The target is a bacterial type II toxin-antitoxin system HicB family antitoxin.

Target sequence: MKYEKFLVVIEKGPKNFCAYSPDLPGVFTTGKTREETERNMLEALQLHVDGMKADGDKIPRPESSALTMMVEVPTKTEAKKRLEKDKVKPNSWPKLSSRALTSR

Starting binder: SRARRRRVRAIRERFDRLVRESREDVEEAPDVEELRAYLRQVERVILFGGQGGSRRDVSNYPAEVRDAIAEGVRALEPVAERARELLREA

Every structure here, like every gain, loss or neutral result, is computed rather than measured.

## Round 1

In the starting binder, the first baseline, Arg7 hydrogen-bonds to target His48 and pairs with target Asp55, while Ala37 touches target Pro14. What does R7L/A37I do?

Prediction: A large loss. The model cannot place this variant reliably, so its contacts are unknown. Removing arginine's polar links may contribute.

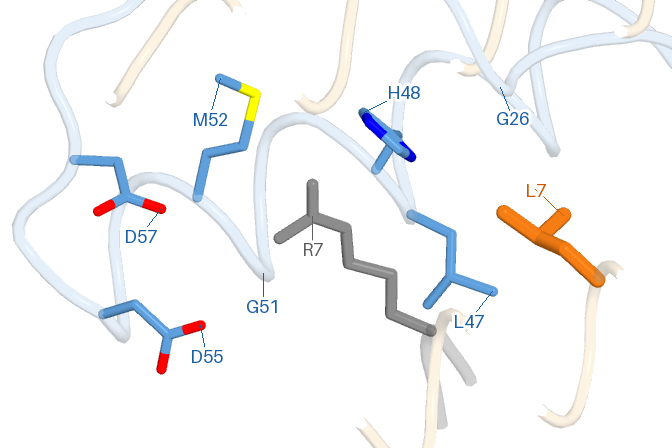
R7L overlaid on the baseline pose near target His48 and Asp55, with the old side chain gray, the new orange and target residues blue. In every panel, a dashed line is a polar contact in that particular model; a bond that most other predictions lack is treated as absent in the text.

## Round 2

Binder Phe48 rests against target Tyr20 and Pro22, Pro62 grazes target Asp55 and Asp57, and Arg40 has no lasting contact. How does R40V/F48Y/P62A fare?

Prediction: It ranks far lower. No dependable pose emerges to explain why.

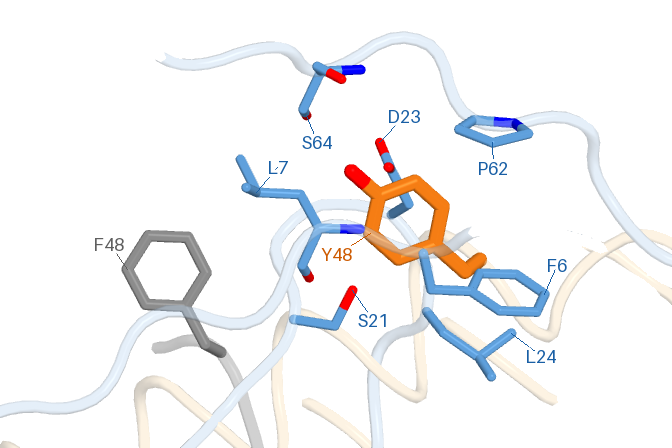
F48Y overlaid on the baseline pose, with target Ser21, Asp23 and Leu24.

## Round 3

Binder Leu18 lies against target Phe28, while loop residue Gln51 has no steady partner. What follows from L18F/Q51F?

Prediction: A gain, and both edits join the baseline. Phe18 reaches target Thr30 as well as Phe28, and Phe51 skims target Pro25. Binder Arg56 adds a hydrogen bond to the backbone of target Asp23. Broader aromatic packing plausibly helps, though neither edit is tested alone.

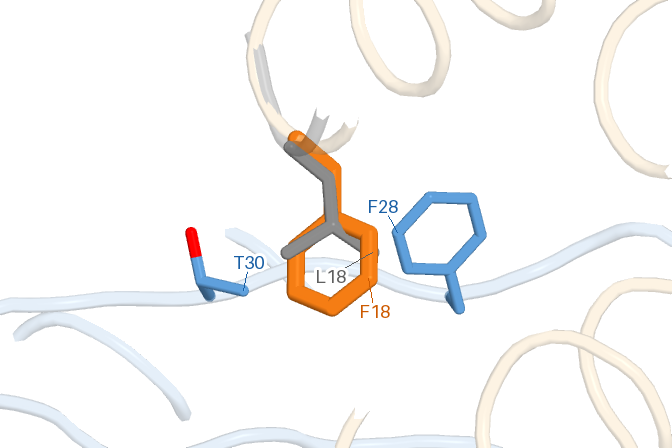
L18F beside target Phe28 and Thr30.

## Round 4

Binder Phe18 covers target Phe28 and Thr30, and Phe48 meets target Tyr20 and Pro22. Arg56 pairs with target Glu63 and bonds to the target backbone at Asp23 and Arg61. Where does F18W/F48H/R56K rank?

Prediction: Far lower. Trp18 keeps the same partners, but His48 and Lys56 disengage. Losing both footholds together probably explains the drop.

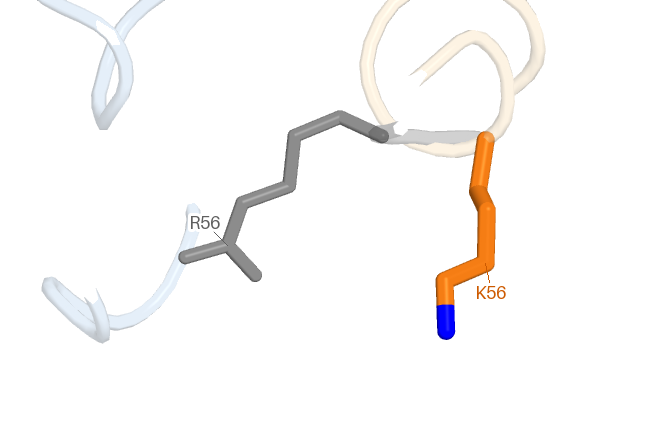
R56K, with the old binder superimposed on the new pose.

## Round 5

Binder Arg4 forms a salt bridge with target Asp55, Ala10 brushes target Leu47, and Arg56 links the target loops holding Asp23 and Glu63. What is the effect of R4E/A10I/R56Y?

Prediction: Strongly negative. Ile10 packs against target Leu47, but Glu4 brings a like charge near target Asp55, and Tyr56 touches only target Pro60. Repulsion and lost polar bonds likely outweigh the added packing.

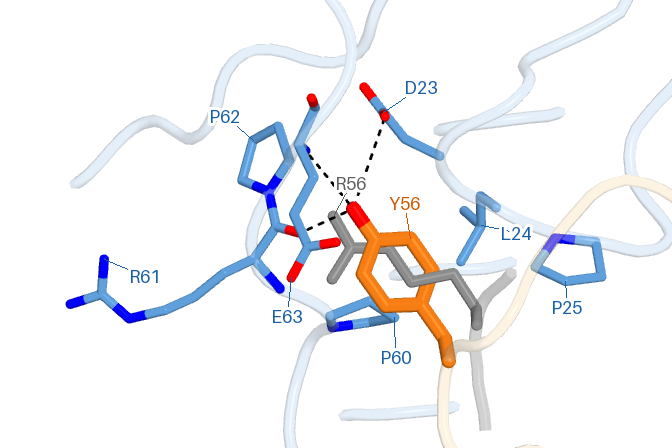
R56Y among target Asp23, Pro60 and Glu63.

## Round 6

Binder Phe18 spans target Phe28 and Thr30, while Ser54 touches target Pro25 and hydrogen-bonds to the backbone of target Pro22. How does F18L/S54A compare?

Prediction: Predicted binding is reduced. Leu18 no longer reaches target Thr30, and Ala54, lacking a hydroxyl, keeps only the packing. Either loss could matter.

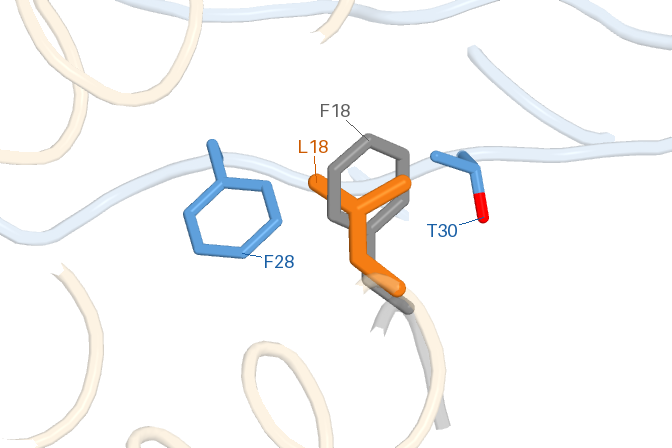
F18L beside target Phe28 and Thr30.

## Round 7

Binder Arg7 engages target His48 and Asp55, Asp25 pairs with target Lys15, and Gln41 hydrogen-bonds to target Asn16. What happens with R7K/D25S/Q41I?

Prediction: The variant is much less likely to bind, by the model. Lys7 lies against target His48 and Gly51, Ile41 meets target Glu11 and Cys18, and Ser25 loses contact. All three positions give up polar bonds, a likely cause.

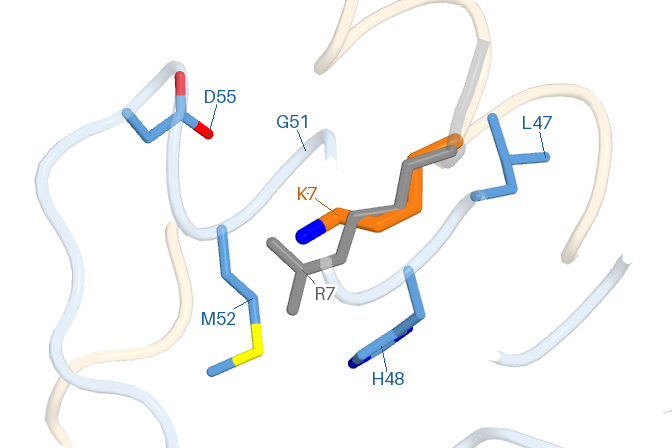
R7K near target His48, Gly51 and Asp55.

## Round 8

Binder Phe18 and Val45 both contact target Phe28, with Phe18 also on target Thr30. What does F18L/V45F bring?

Prediction: A large loss. Phe45 adds target Cys18, but Leu18 loses target Thr30, and binder Arg56 loses its backbone bond to target Asp23. A ring at 45 apparently cannot replace one at 18.

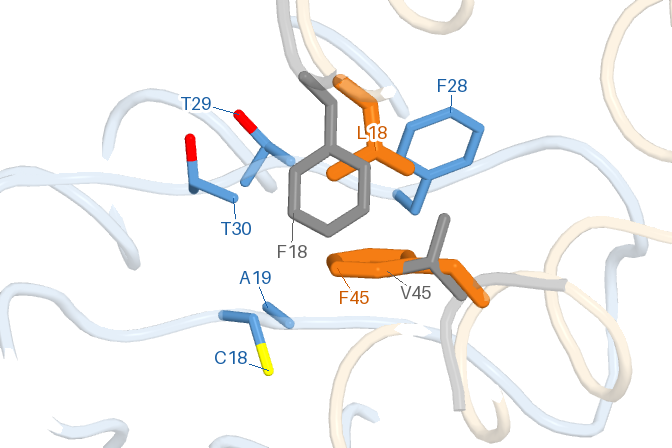
V45F and F18L around target Cys18, Phe28 and Thr30.

## Round 9

Binder Tyr38 sits on target Pro14, and Phe48 on target Tyr20 and Pro22. How does Y38F/F48A rank?

Prediction: Lower. Phe38 adds contact with target Lys15, while Ala48 retains only target Tyr20. Alanine's smaller surface may be the cost.

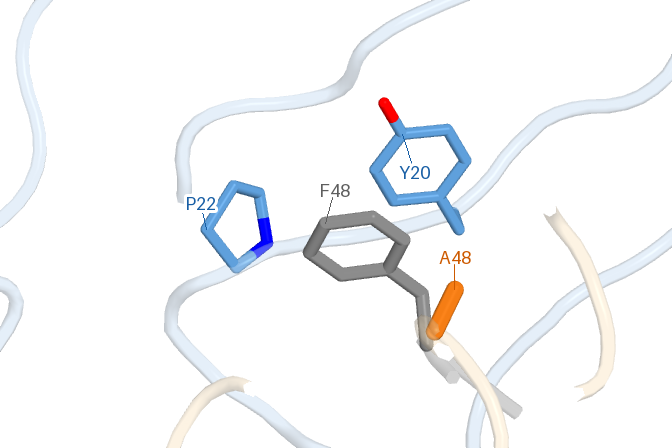
F48A with target Tyr20 and Pro22.

## Round 10

Binder Ala10 grazes target Leu47, and Asn60 grazes target Asp57. Arg14 contacts target Phe28, Thr29 and Ala44, hydrogen-bonding to the Phe28 backbone. What comes of A10F/R14M/N60D?

Prediction: Predicted binding is improved, and all three edits enter the baseline. Phe10 covers Ala44, Leu47 and His48 on the target helix, Met14 stays against target Phe28 and Thr29, and Asp60 just reaches target Lys58. Added nonpolar packing may outweigh the lost backbone bond and two other lost links, binder Arg7 to target Asp55 and binder Tyr61 to target His48. No single edit can take the credit.

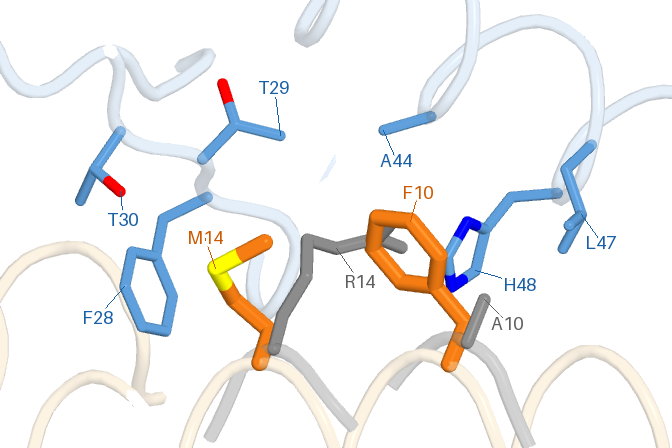
R14M and A10F with target Phe28, Thr29, Ala44, Leu47 and His48.

## Round 11

Binder Val8 has no steady target partner, and Phe48 now contacts only target Tyr20. What does V8I/F48H do?

Prediction: Predicted binding is essentially unchanged, so the baseline stays. Ile8 remains unengaged, and His48 lies against target Tyr20, suggesting that another flat ring can serve in this setting.

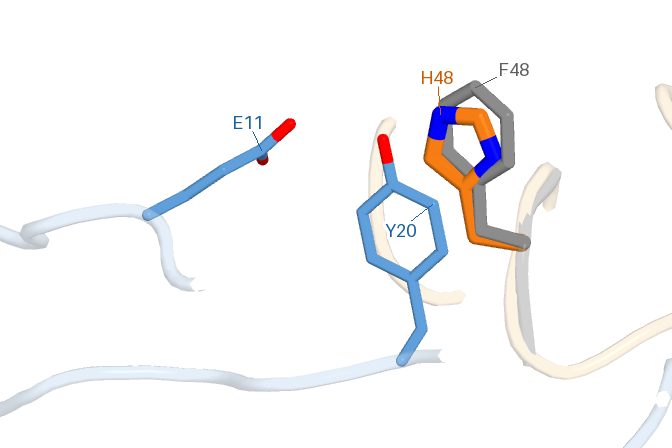
F48H near target Glu11 and Tyr20.

## Round 12

Binder Met14 contacts target Phe28 and Thr29, Tyr38 covers target Pro14 and Lys15, and Val45 meets target Phe28. How does M14R/Y38E/V45Q fare?

Prediction: It ranks far lower. Arg14 keeps only target Phe28, Glu38 only target Pro14, and Gln45 shifts to target Cys18. These polar replacements probably erode the packing, especially around the target's phenyl ring.

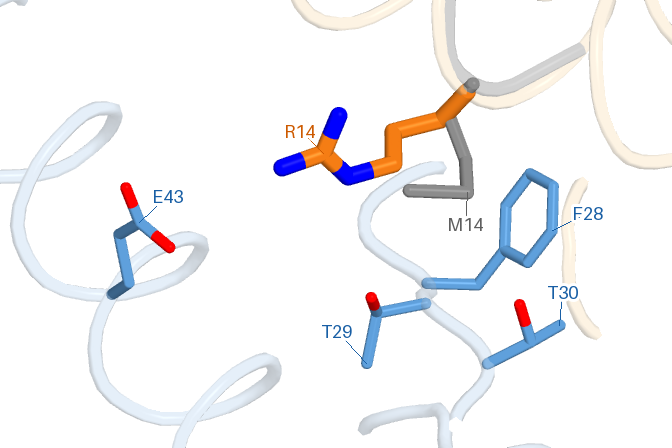
M14R with target Phe28, Thr29 and Glu43.

## Round 13

Binder Ala3 touches target Gly51, and Asp25 forms a salt bridge with target Lys15. What is the effect of A3S/D25N?

Prediction: About neutral, and neither edit is kept. Ser3 hydrogen-bonds to target Asp55, while Asn25 only brushes target Lys15. The changes may cancel, or each may matter little.

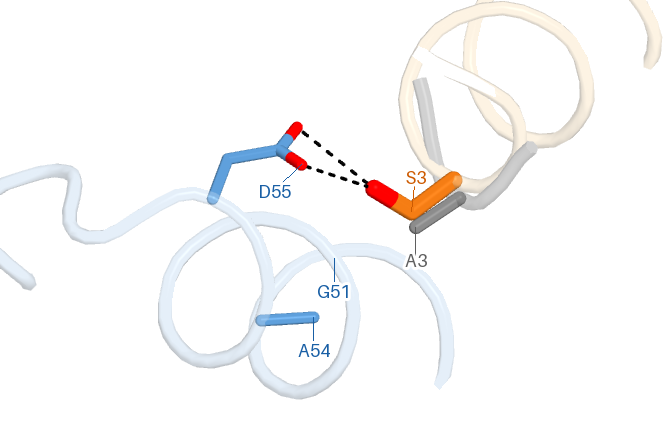
A3S beside target Gly51, Ala54 and Asp55.

## Round 14

Binder Met14 rests on target Phe28 and Thr29, Phe48 meets target Tyr20, and Gly49 skims target Gly26 through Phe28. What follows from M14Q/F48D/G49L?

Prediction: Predicted binding is sharply reduced. Gln14 hydrogen-bonds to target Thr29, Asp48 still touches target Tyr20, and Leu49 presses on target Gly26. However, binder Ser54 and Arg56 lose polar links to target Pro22 and Asp23. Charge at 48 or bulk at 49 may displace the adjoining binder loop.

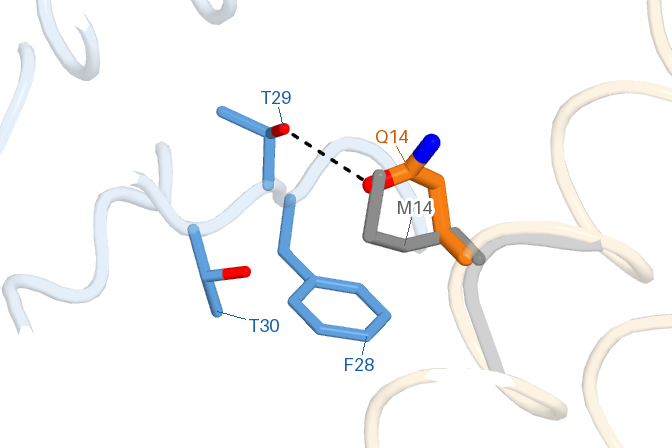
M14Q with target Phe28, Thr29 and Thr30.

## Round 15

Binder Ala37 contacts target Pro14, and Phe48 contacts target Tyr20. Where does A37E/F48H rank?

Prediction: Roughly level with the baseline, which is retained. Glu37 hardly reaches target Pro14, while His48 both packs against and hydrogen-bonds to target Tyr20. Histidine again seems an adequate substitute.

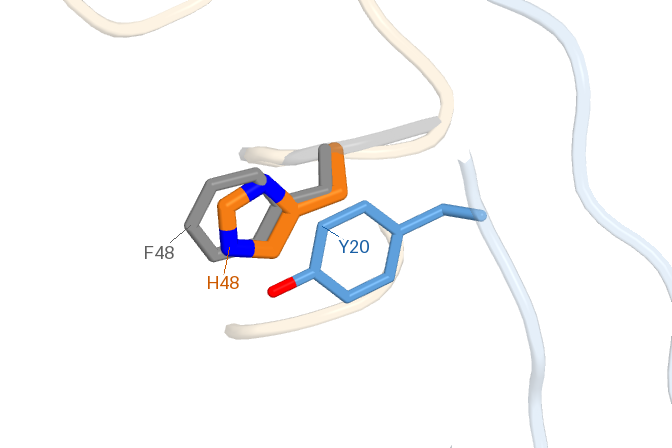
F48H beside target Tyr20.

## Round 16

Binder Arg6 lightly touches target Leu47, as Glu34 does target Pro14. What happens with R6D/E34V?

Prediction: No appreciable change, and the baseline stands. Asp6 still grazes target Leu47, and Val34 settles against target Pro14. Both positions appear peripheral.

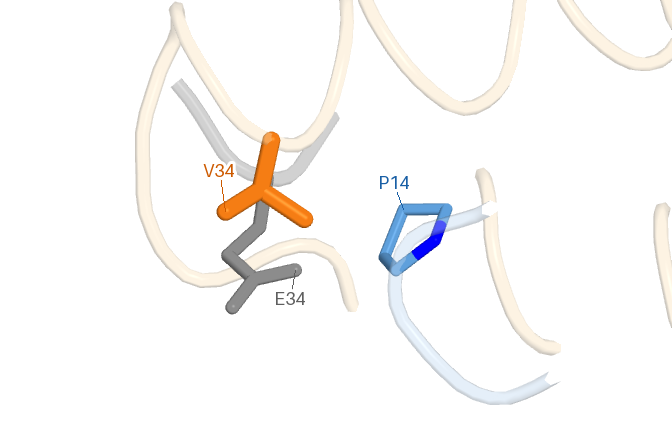
E34V next to target Pro14.

## Round 17

Binder Arg4 pairs with target Asp55 and Asp57, and Tyr38 covers target Pro14 and Lys15. Arg56 pairs with target Asp23 and bonds to the backbone of target Arg61. How does R4M/Y38V/R56K compare?

Prediction: It is about as likely to bind, by the model, and is not adopted. Met4 loses the salt bridges, and Val38 keeps target Pro14. Lys56 preserves the backbone bond and pairs with target Glu63, so lysine can apparently stand in here, unlike in round 4.

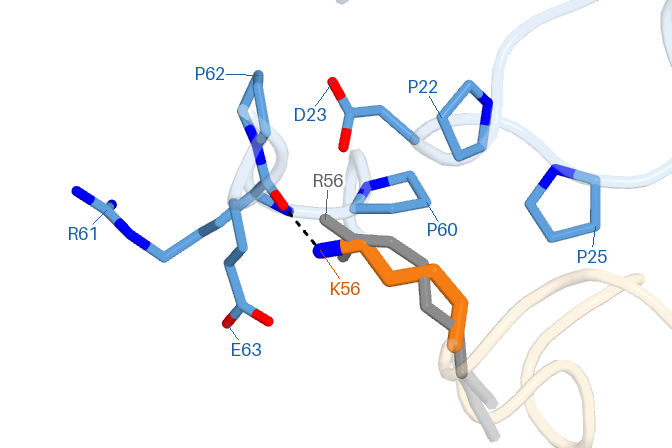
R56K among target Asp23, Arg61 and Glu63.

## Round 18

Binder Phe10 covers target Ala44, Leu47 and His48, Met14 contacts target Phe28 and Thr29, and Val32 has no lasting contact. What is the effect of F10A/M14R/V32S?

Prediction: Negative. Ala10 merely brushes target Leu47, Arg14 regains its bond to the backbone of target Phe28, and Ser32 stays unengaged. This partial reversal of round 10 suggests that the nonpolar pair is worth more than that bond.

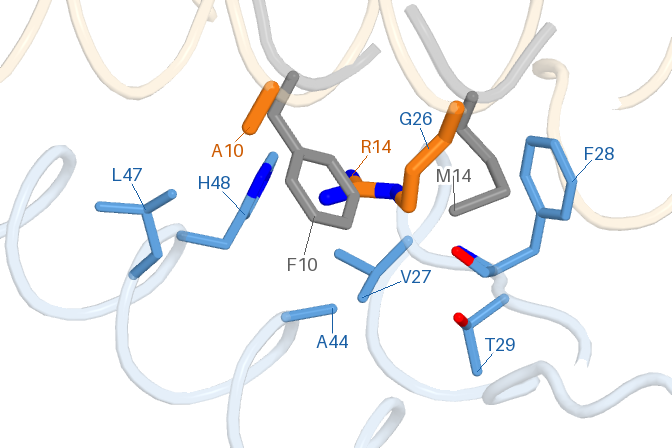
M14R and F10A with target Phe28, Thr29, Leu47 and His48.

## What the predictions favor

The best design overall comes from round 10 and carries A10F/R14M/L18F/Q51F/N60D.

Final binder: SRARRRRVRFIREMFDRFVRESREDVEEAPDVEELRAYLRQVERVILFGGFGGSRRDVSDYPAEVRDAIAEGVRALEPVAERARELLREA

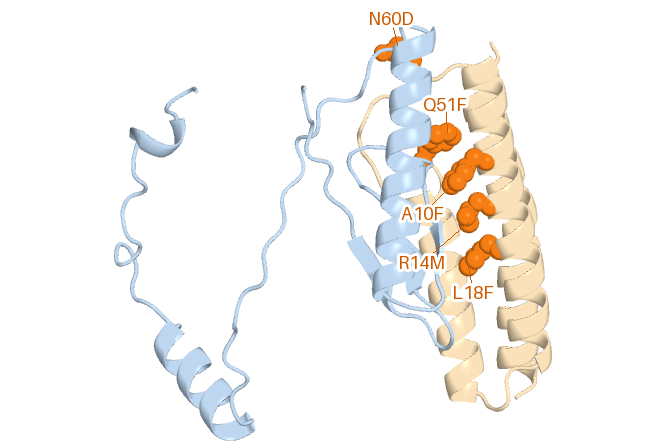
The final complex, with the target pale blue, the binder pale orange and side chains changed from the start as orange spheres.

The predictions favor nonpolar coverage of two target patches. Binder Met14, Phe15, Phe18 and Val45 surround target Phe28, while binder Phe10 lies on the target helix at Ala44, Leu47 and His48. Because the edits come in groups, each residue's share is inferred.

Around these patches, the favored binder keeps Arg7 along the target helix, Gln41 bonded to target Asn16, Ser54 bonded to the target backbone, and a long positive side chain at 56 near target Asp23 and Glu63. Binder position 48 suits phenylalanine, or sometimes histidine, against target Tyr20. Binder positions 3, 6, 8 and 34 appear more forgiving.

The predictions argue against shrinking binder Phe10, Phe18 or Phe48 to small or aliphatic residues, or stripping several polar links at once. Glutamine or phenylalanine at 45, an acid at 48 with bulk at 49, and an acid at 4 facing target Asp55 all occur in large predicted losses and are best avoided.